# An antibody Fv against a bacterial cytidyltransferase-like protein

The surface covered by this antibody Fv, on a bacterial cytidyltransferase-like domain-containing protein, was made of helical stretches and neighboring loops, with hydrophobic side chains lying among charged ones. All structures and effects on binding described here came from computer prediction, with nothing measured at the bench.

Target sequence: MRTVFTNGCFEILHAGHIALLREAARRGHRLVVGLNSDESVLLLKGVGHPLQPVEARKFALESIRYVDEVVVFDEMRVTRLLLELRPNVWVKGGDYTPETLNKSEVAAAKQVGAEIVIVPKVFNVHTSDIMHKLMLTV

Starting Fv: VH: EVQLQQSGADLVKPGASVKLSCTASGFSLGLHYVHWVKQRPEQGLEWIGRILHILGTAKYDPKFQGKATITTDTSSNTAYLQLSSLTSEDTAVYYCASANVDYDYAMNYWGQGTSVTVSS VL: DIQMTQSPASLSASVGETVTITCRASGNIAFELAWYQQKQGKSPQLLVYSGDDLEDGVPSRFSGSGSGTQYSLKINSLQPEDFGSYYCQHYFGYPWTFGGGTKLEIK

In silico complex, binder last:
């Protein structure tokens, strides 16, 4: 059984997230999603985040047909989860390059023998862009 | 000027409690963790715990559960360490230190330390 | 809980020498480690974070290295102001524990 792991804040699910999750699921038999807790999102994105509480974000992810399991984490990075879950594939979104990946996460993935895959964007959608457009209509 | 200012030295009796303060000036503790670190005379550093200032959520080394309580006051940009049921083993210098995402949680600003002496 | 074993506990060296201090974690900490310097009577100061990233203003003669469970702090061309104690600390998970420390004495 090949386990695929991907992670993110998933504050407002949009087409870009769904495309990423579908592509991740295609890389194996079971997709596990690491979900930043409310504290973790706050630390990463600052005051005003998360836009939705972790319980709502988890419920939304678990409702996606490509997702087999959601694991919440409090850290800013998935280093511990990668070492514990030992996935076969770690999928990152197209905003990353090999040079911009966090070295602790890369080291953990290599330690467990996970293939690191950066998937190209299918839709160019970001939560920040959606928020900006909403502010313009208010 | 960026600094963490700690409260002054305390001489306390066994069984009492003490509350130490750590106030940031020149920056907001906001999204910073504030850590508390113990150093006994001629000994190494021990991590007591940390608090996320804006949320007031604390985590502790199990060795200090029940001994230490870390709190925060966002209106005064101050974090606190309360030590209860003091014994001679609590005689130490106590440091506060702040950390944020820019240094990967490492403690990049340190207070000057507060000496606590427990004597009968 | 991850324990940090720091060695040596004390070290004597001359100005100009190169010294290395080592920390071993009881489990993989994947670069989530910092090094601190504490001069006599002073607060600790951050030297290295993320295993090998040098704090701003720290002289380039200091460097961190390692991976997995083993990490080192190297001081090239030791200077008189480098005298003091050195501590590693992991922040991989709670509790965030320190190594036992290394007292560096200059001959």
């Amino acid at each position: 059984m090949r386990t695929v792991f991907t992670n993110g804040c998933f504050e407002i699910l949009h087409a870009g997230h769904i495309a990423l999750l579908r592509e991740a699921a295609r890389r194996g038999h079971r997709l596990v999603v690491g979900l930043n807790s409310d504290e973790s999102v706050l630390l990463l994105k600052g005051v005003g985040h998360p836009l939705q509480p972790v319980e709502a974000r988890k419920f939304a992810l678990e409702s996606i047909r490509y997702v087999d399991e959601v694991v919440v984490f409090d850290e800013m990075r998935v280093t511990r989860l990668l070492l514990e879950l030992r996935p076969n594939v770690w999928v990152k979104g197209g905003d990353y390059t090999p040079e911009t990946l966090n070295k602790s996460e890369v080291a953990a993935a290599k330690q467990v023998g996970a293939e690191i895959v950066i998937v190209p964007k299918v839709f160019n959608v970001h939560t920040s862009d959606i928020m900006h457009k909403l502010m313009l209509t208010v | 000027e960026v600094q963490l200012q700690q409260s002054g030295a305390d001489l306390v009796k066994p069984g009492a409690s003490v509350k130490l303060s750590c106030t940031a000036s020149g920056f907001s503790l906001g999204l910073h963790y504030v850590h508390w670190v113990k150093q006994r005379p001629e000994q190494g550093l021990e991590w007591i715990g940390r608090i996320l200032h804006i949320l007031g959520t604390a985590k502790y080394d199990p060795k200090f559960q029940g001994k230490a309580t870390i709190t925060t006051d966002t209106s005064s940009n101050t974090a606190y360490l309360q030590l209860s049921s003091l014994t001679s083993e609590d005689t130490a210098v106590y440091y506060c230190a702040s950390a944020n995402v820019d240094y990967d949680y490492a403690m990049n600003y340190w207070g000057q330390g507060t000496s606590v002496t427990v004597s009968s | 809980d991850i324990q940090m074993t720091q060695s040596p506990a004390s070290l004597s060296a001359s100005v100009g020498e190169t010294v290395t201090i080592t920390c071993r974690a009881s489990g993989n900490i994947a670069f989530e480690l910092a090094w601190y310097q504490q001069k006599q009577g002073k607060s600790p100061q951050l030297l290295v974070y993320s295993g090998d990233d040098l704090e701003d203003g720290v002289p380039s003669r200091f460097s961190g290295s390692g991976s997995g469970t083993q990490y080192s702090l190297k001081i090239n061309s030791l200077q008189p102001e480098d005298f003091g104690s050195y501590y590693c600390q992991h922040y991989f998970g709670y509790p965030w524990t320190f190594g036992g420390g290394t007292k560096l004495e200059i001959k």

Binder residues carry the prefix H: (heavy chain) or L: (light chain), and target residues have none. Numbering is sequential along each chain rather than following an antibody scheme.

At the start, the heavy chain covered the helix bearing Glu39, Leu42 and Leu43, along with loop residues Met76 and Arg77. The light chain lay against the helical groups Thr79, Arg80 and Leu83, and Lys103, Ser104 and Ala107. Each round modified the incumbent, the best design so far, and was compared with it.

## Round 1: H:Asp104→Glu

H:Asp104, in CDR-H3, formed a salt bridge with Arg77. Lengthening it to glutamate was predicted to be neutral, and the starting design remained the incumbent. The salt bridge survived, while H:Thr57 gained a hydrogen bond to Glu39 and L:Glu32 packed against Thr79. Either acid appeared able to reach the flexible arginine.

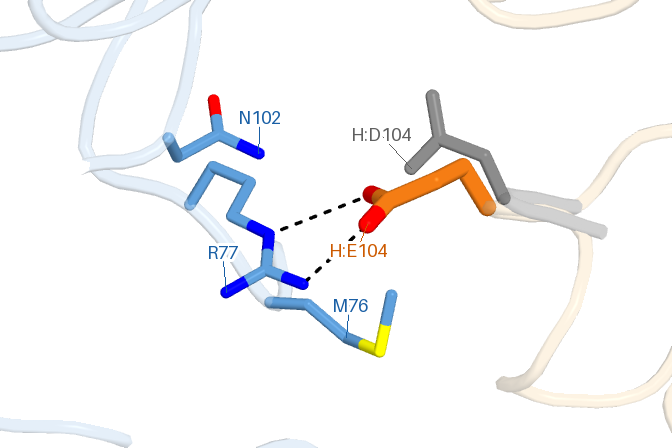
H:Asp104→Glu beside Met76, Arg77 and Asn102, with the old side chain in gray, the new one in orange and target residues in blue. In every panel, a dashed line is a polar contact in that particular model; the description keeps to bonds found in a majority of the models.

## Round 2: H:Arg50→Tyr/L:Ser50→Glu

H:Arg50 in CDR-H2 paired with Glu39, and L:Ser50 in CDR-L2 made a backbone hydrogen bond to Lys103. The combination was predicted to be deleterious and was dropped. The tyrosine found no stable partner. L:Glu50 kept the backbone bond and added a hydrogen bond to Ser104, and L:Asn28 engaged Gln111. Losing the salt bridge may have outweighed these gains, although neither change was tested alone.

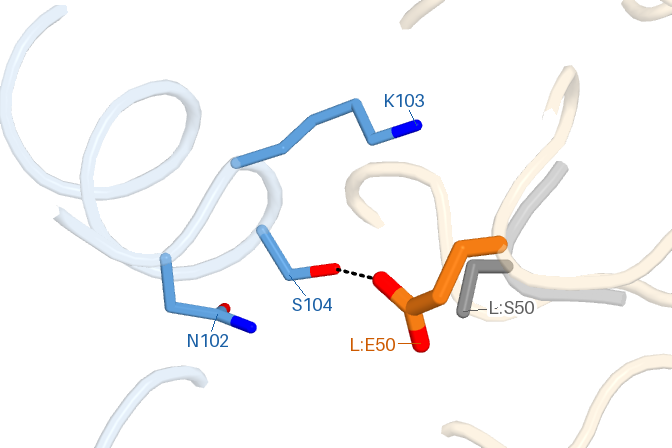
L:Ser50→Glu with Asn102, Lys103 and Ser104.

## Round 3: L:Phe31→Asn

The ring of L:Phe31, in CDR-L1, rested on Lys103 and Ala107. Asparagine here was predicted to be strongly deleterious, so the incumbent stood. No reliable bound arrangement emerged. Alanine's methyl group and lysine's hydrocarbon stem offer a nonpolar surface, which a short polar amide probably covered poorly.

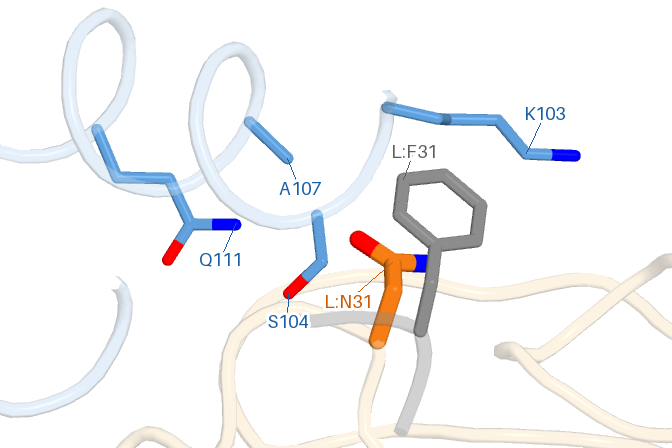
L:Phe31→Asn with Lys103, Ser104, Ala107 and Gln111.

## Round 4: H:Ile54→Met

H:Ile54 in CDR-H2 only grazed Leu42 and Val47. The prediction for methionine was neutral, and isoleucine stayed. The longer side chain did pack against both residues, and the H:Thr57 bond to Glu39 reappeared. Extra contact at this apparently peripheral spot seemed to count for little.

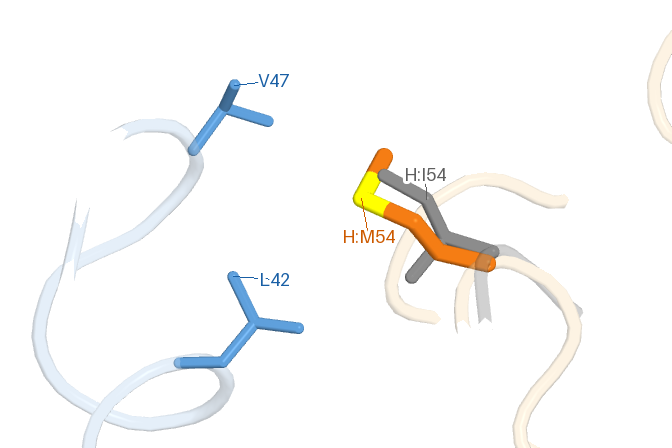
H:Ile54→Met next to Leu42 and Val47.

## Round 5: H:Tyr33→Arg/H:Leu55→Phe

H:Tyr33 in CDR-H1 hydrogen-bonded to Glu39 and leaned on Leu43, while H:Leu55 in CDR-H2 lay against Glu39 and Leu42. Together the changes were predicted to be severely deleterious, and neither was kept. The complex could not be modelled with confidence. Arginine might have complemented Glu39, but it removed a ring from Leu43 and added positive charge near H:Arg50. The bulkier phenylalanine could also have been responsible.

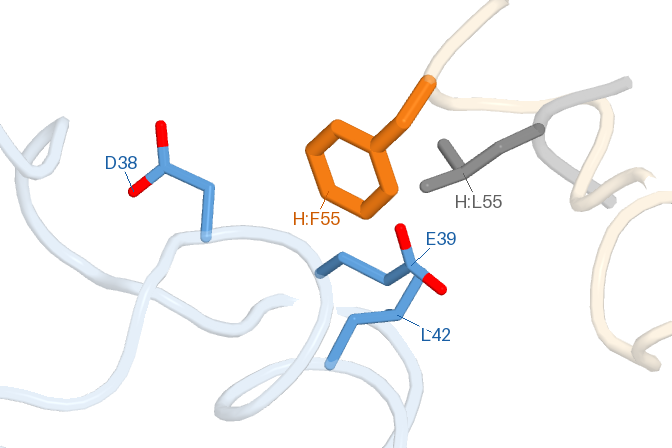
H:Leu55→Phe with Asp38, Glu39 and Leu42.

## Round 6: H:Asp104→Glu/L:Phe31→Leu

This round revisited the acid paired with Arg77 and the ring lying on Lys103 and Ala107. The pair was predicted to be beneficial and became the incumbent. Both new residues kept their predecessors' partners. L:Glu32 packed against Thr79, and L:Ser50 traded its backbone bond to Lys103 for packing.

Since H:Glu104 alone had been neutral, the leucine was the likelier source of the gain, though the two may have cooperated. Unlike asparagine, it preserved nonpolar cover, and it perhaps fitted the helix better than a flat ring.

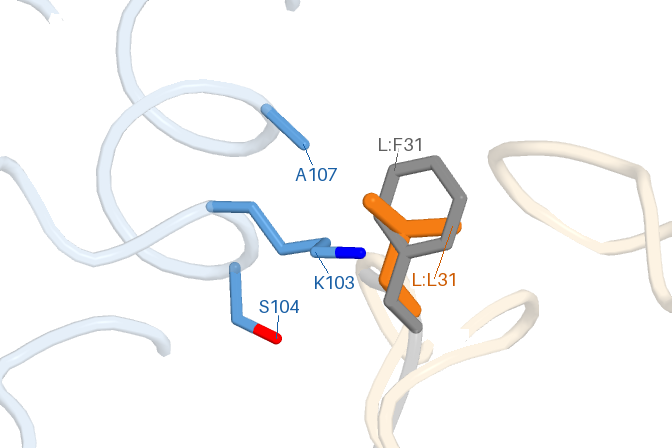
L:Phe31→Leu against Lys103, Ser104 and Ala107.

## Round 7: H:Leu52→Phe

H:Leu52 in CDR-H2 touched Glu39 and Leu43. A beneficial effect was predicted for phenylalanine, which was carried forward. The ring retained both contacts and also reached Leu42. Spanning the adjacent leucines probably buried more of the helix's hydrophobic face.

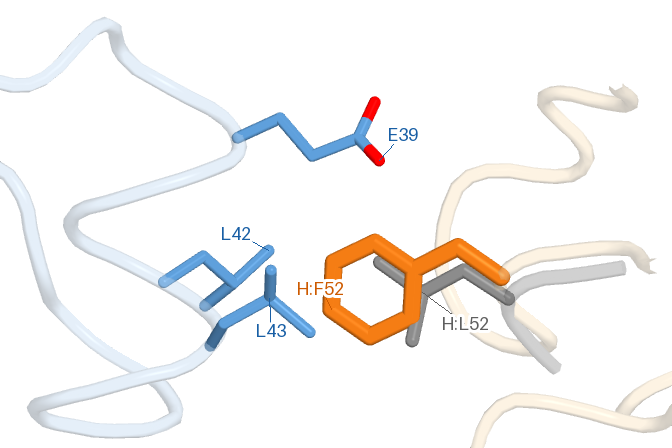
H:Leu52→Phe over Glu39, Leu42 and Leu43.

## Round 8: H:Arg50→Ile/H:Phe52→Thr

H:Arg50 supplied a salt bridge to Glu39, and H:Phe52 covered Glu39, Leu42 and Leu43. Replacing both was predicted to be strongly deleterious, leaving the incumbent in place. Isoleucine made no lasting contact. Threonine hydrogen-bonded to Glu39 and touched Leu43 but no longer reached Leu42.

H:Tyr33 and H:Thr57 also lost their bonds to Glu39, and H:Tyr105 lost its packing on Leu43 while gaining a bond to the Met76 backbone. The new hydrogen bonds apparently could not replace the combined charge pairing and nonpolar cover.

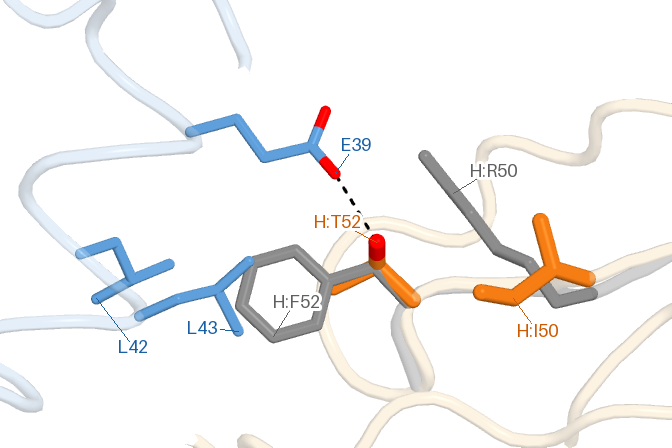
H:Arg50→Ile/H:Phe52→Thr with Glu39, Leu42 and Leu43.

## Round 9: H:Tyr105→Thr/L:Leu31→Gln

H:Tyr105 in CDR-H3 packed against Leu43 and Met76 and hydrogen-bonded to the Leu43 backbone. L:Leu31 covered Lys103 and Ala107. This variant was set aside, its predicted effect being heavily deleterious. It yielded no trustworthy model of the complex. Glutamine echoed the polar amide of round 3, but threonine may also have left Leu43 and Met76 uncovered, so the loss could not be assigned to one site.

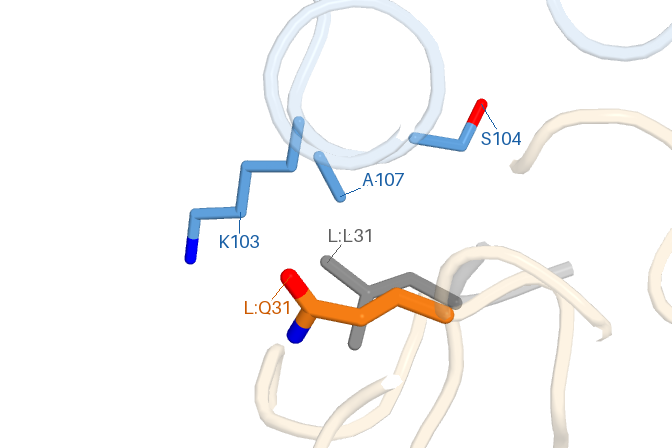
L:Leu31→Gln near Lys103, Ser104 and Ala107.

## Round 10: H:Glu104→Ser/L:Phe92→Ser

H:Glu104 paired with Arg77 and brushed against Met76, while L:Phe92 in CDR-L3 sat on Thr79, Arg80 and Leu83. The serines were predicted to be deleterious and were not retained. H:Ser104 kept only marginal contact with Met76, and L:Ser92 with Leu83. Nearby, L:Ala30 reached Ala107 and L:Ser50 regained its backbone bond, but L:Glu32 lost its packing on Ser104. The missing salt bridge, the missing hydrophobic bulk or both could explain the decline.

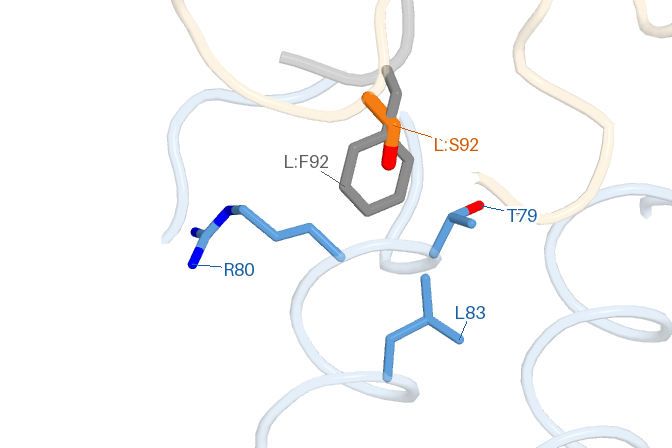
L:Phe92→Ser with Thr79, Arg80 and Leu83.

## Round 11: H:Phe52→Leu/L:Asp53→Glu

H:Phe52 spanned Glu39, Leu42 and Leu43, and L:Asp53 in CDR-L2 formed a salt bridge with Lys103. The prediction came out deleterious, and the incumbent held. L:Glu53 kept the bridge and added packing on the lysine. H:Leu52, however, fell short of Leu42, and H:Tyr33 lost its bond to Glu39. Undoing round 7 was the simplest explanation, with the glutamate's own effect unresolved.

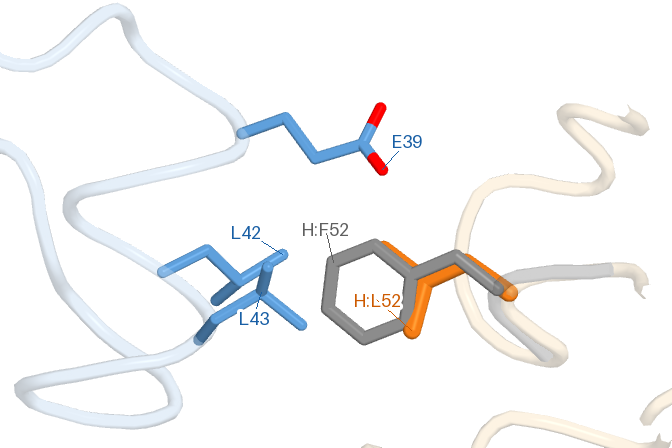
H:Phe52→Leu beside Glu39, Leu42 and Leu43.

## Round 12: H:Tyr105→Leu/L:Phe92→Leu

H:Tyr105 lay on Leu43 and Met76, with a hydrogen bond to the Leu43 backbone, and L:Phe92 lay on Thr79, Arg80 and Leu83. Exchanging both rings for leucine was predicted to be beneficial, giving a new incumbent. Each leucine kept the same packing partners, although the tyrosine's hydrogen bond disappeared. H:Val101 additionally reached Leu43, and L:Ala30 reached Ala107.

Compact hydrophobic groups may have let the loops settle closer while providing cover that threonine and serine could not. How the gain divided between the two changes was unknown.

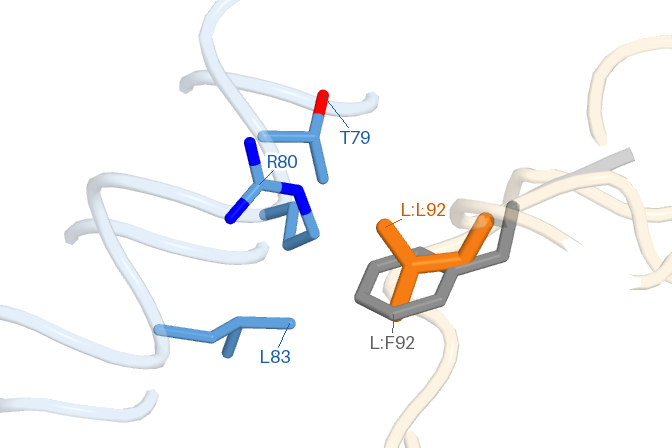
L:Phe92→Leu against Thr79, Arg80 and Leu83.

## Round 13: H:Ile54→Val/L:Glu32→Met

H:Ile54 made glancing contact with Leu42 and Val47. L:Glu32 in CDR-L1 hydrogen-bonded to Thr79 and packed against it and Ser104. These changes were predicted to be neutral overall and were not adopted. Valine skimmed only Leu42. Methionine preserved the packing without the hydrogen bond, and L:Ala30 lost its backbone bond to Ser104. Unless opposing effects cancelled, filling the space at L:32 seemed to matter more than polarity.

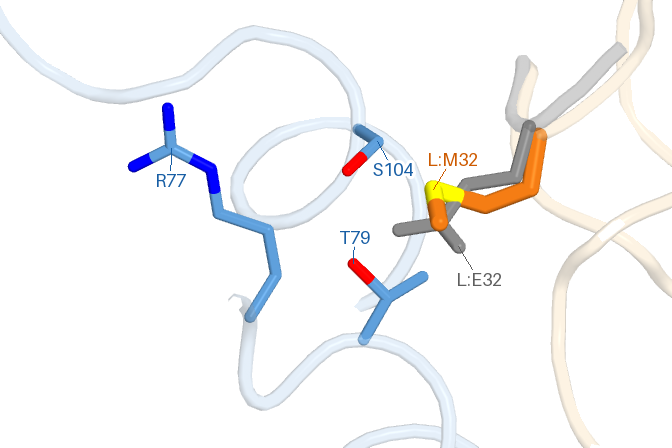
L:Glu32→Met with Arg77, Thr79 and Ser104.

## Round 14: H:Ala58→Thr/H:Val101→Lys

H:Ala58 in CDR-H2 had no persistent target contact, whereas H:Val101 in CDR-H3 touched Leu43 and Met76. With the pair predicted to be neutral, the incumbent was unchanged. Threonine likewise stayed clear of the target. Lysine still packed on Met76 and exchanged the Leu43 contact for a hydrogen bond to the Leu44 backbone, plausibly an even trade made possible by its long stem and polar tip.

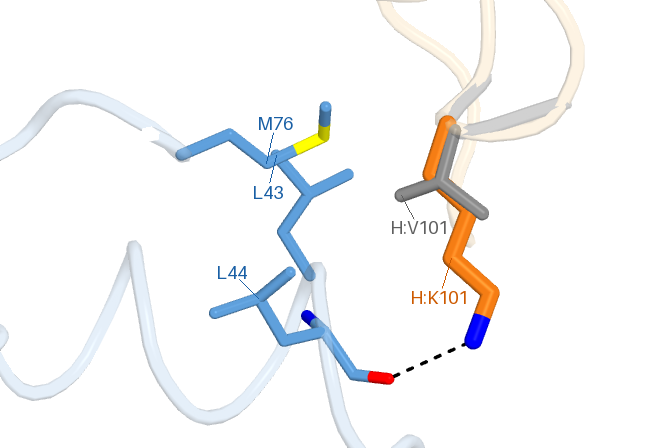
H:Val101→Lys with Leu43, Leu44 and Met76.

## The resulting design

The best design was that of round 12, carrying H:Leu52→Phe/H:Asp104→Glu/H:Tyr105→Leu/L:Phe31→Leu/L:Phe92→Leu. Its interface was modelled with confidence, and its predicted binding was far better than that of the start.

Final Fv: VH: EVQLQQSGADLVKPGASVKLSCTASGFSLGLHYVHWVKQRPEQGLEWIGRIFHILGTAKYDPKFQGKATITTDTSSNTAYLQLSSLTSEDTAVYYCASANVDYELAMNYWGQGTSVTVSS VL: DIQMTQSPASLSASVGETVTITCRASGNIALELAWYQQKQGKSPQLLVYSGDDLEDGVPSRFSGSGSGTQYSLKINSLQPEDFGSYYCQHYLGYPWTFGGGTKLEIK

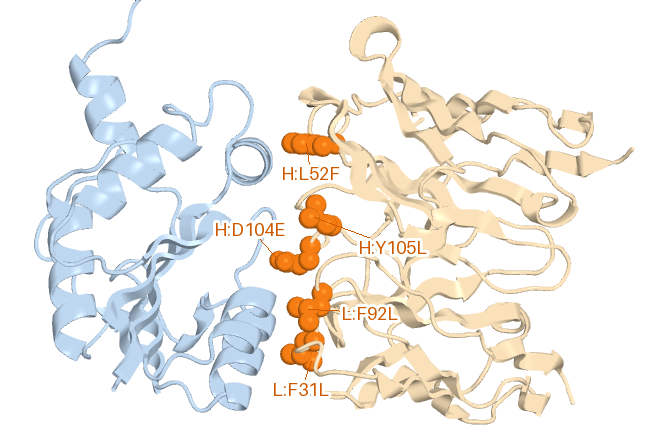
The whole final complex, with the target in pale blue, the binder in pale orange and side chains that differ from the start as orange spheres.

## What the target wanted from a binder

The predictions favored hydrophobic side chains sized to each patch. Phenylalanine at H:52 spanned Leu42 and Leu43, while leucine at L:31 covered Lys103 and Ala107. Leucines at H:105, on Leu43 and Met76, and at L:92, on Thr79, Arg80 and Leu83, were favored as a pair.

Around these patches, the best model matched the target's charges. Glu39 was held by H:Arg50, with hydrogen bonds from H:Tyr33 and H:Thr57. Arg77 took either acid at H:104, Lys103 paired with L:Asp52 and L:Asp53, and Asp74 met H:Lys59. Positions H:54, H:58, H:101 and L:32 appeared tolerant of the substitutions tried.

The predictions argued against polar replacements at the hydrophobic positions, most directly at L:31. They also disfavored every variant that removed the charge at H:50 or H:104, as well as H:Tyr33→Arg/H:Leu55→Phe, though all of these involved paired changes. Added contacts or hydrogen bonds did not by themselves signal better predicted binding.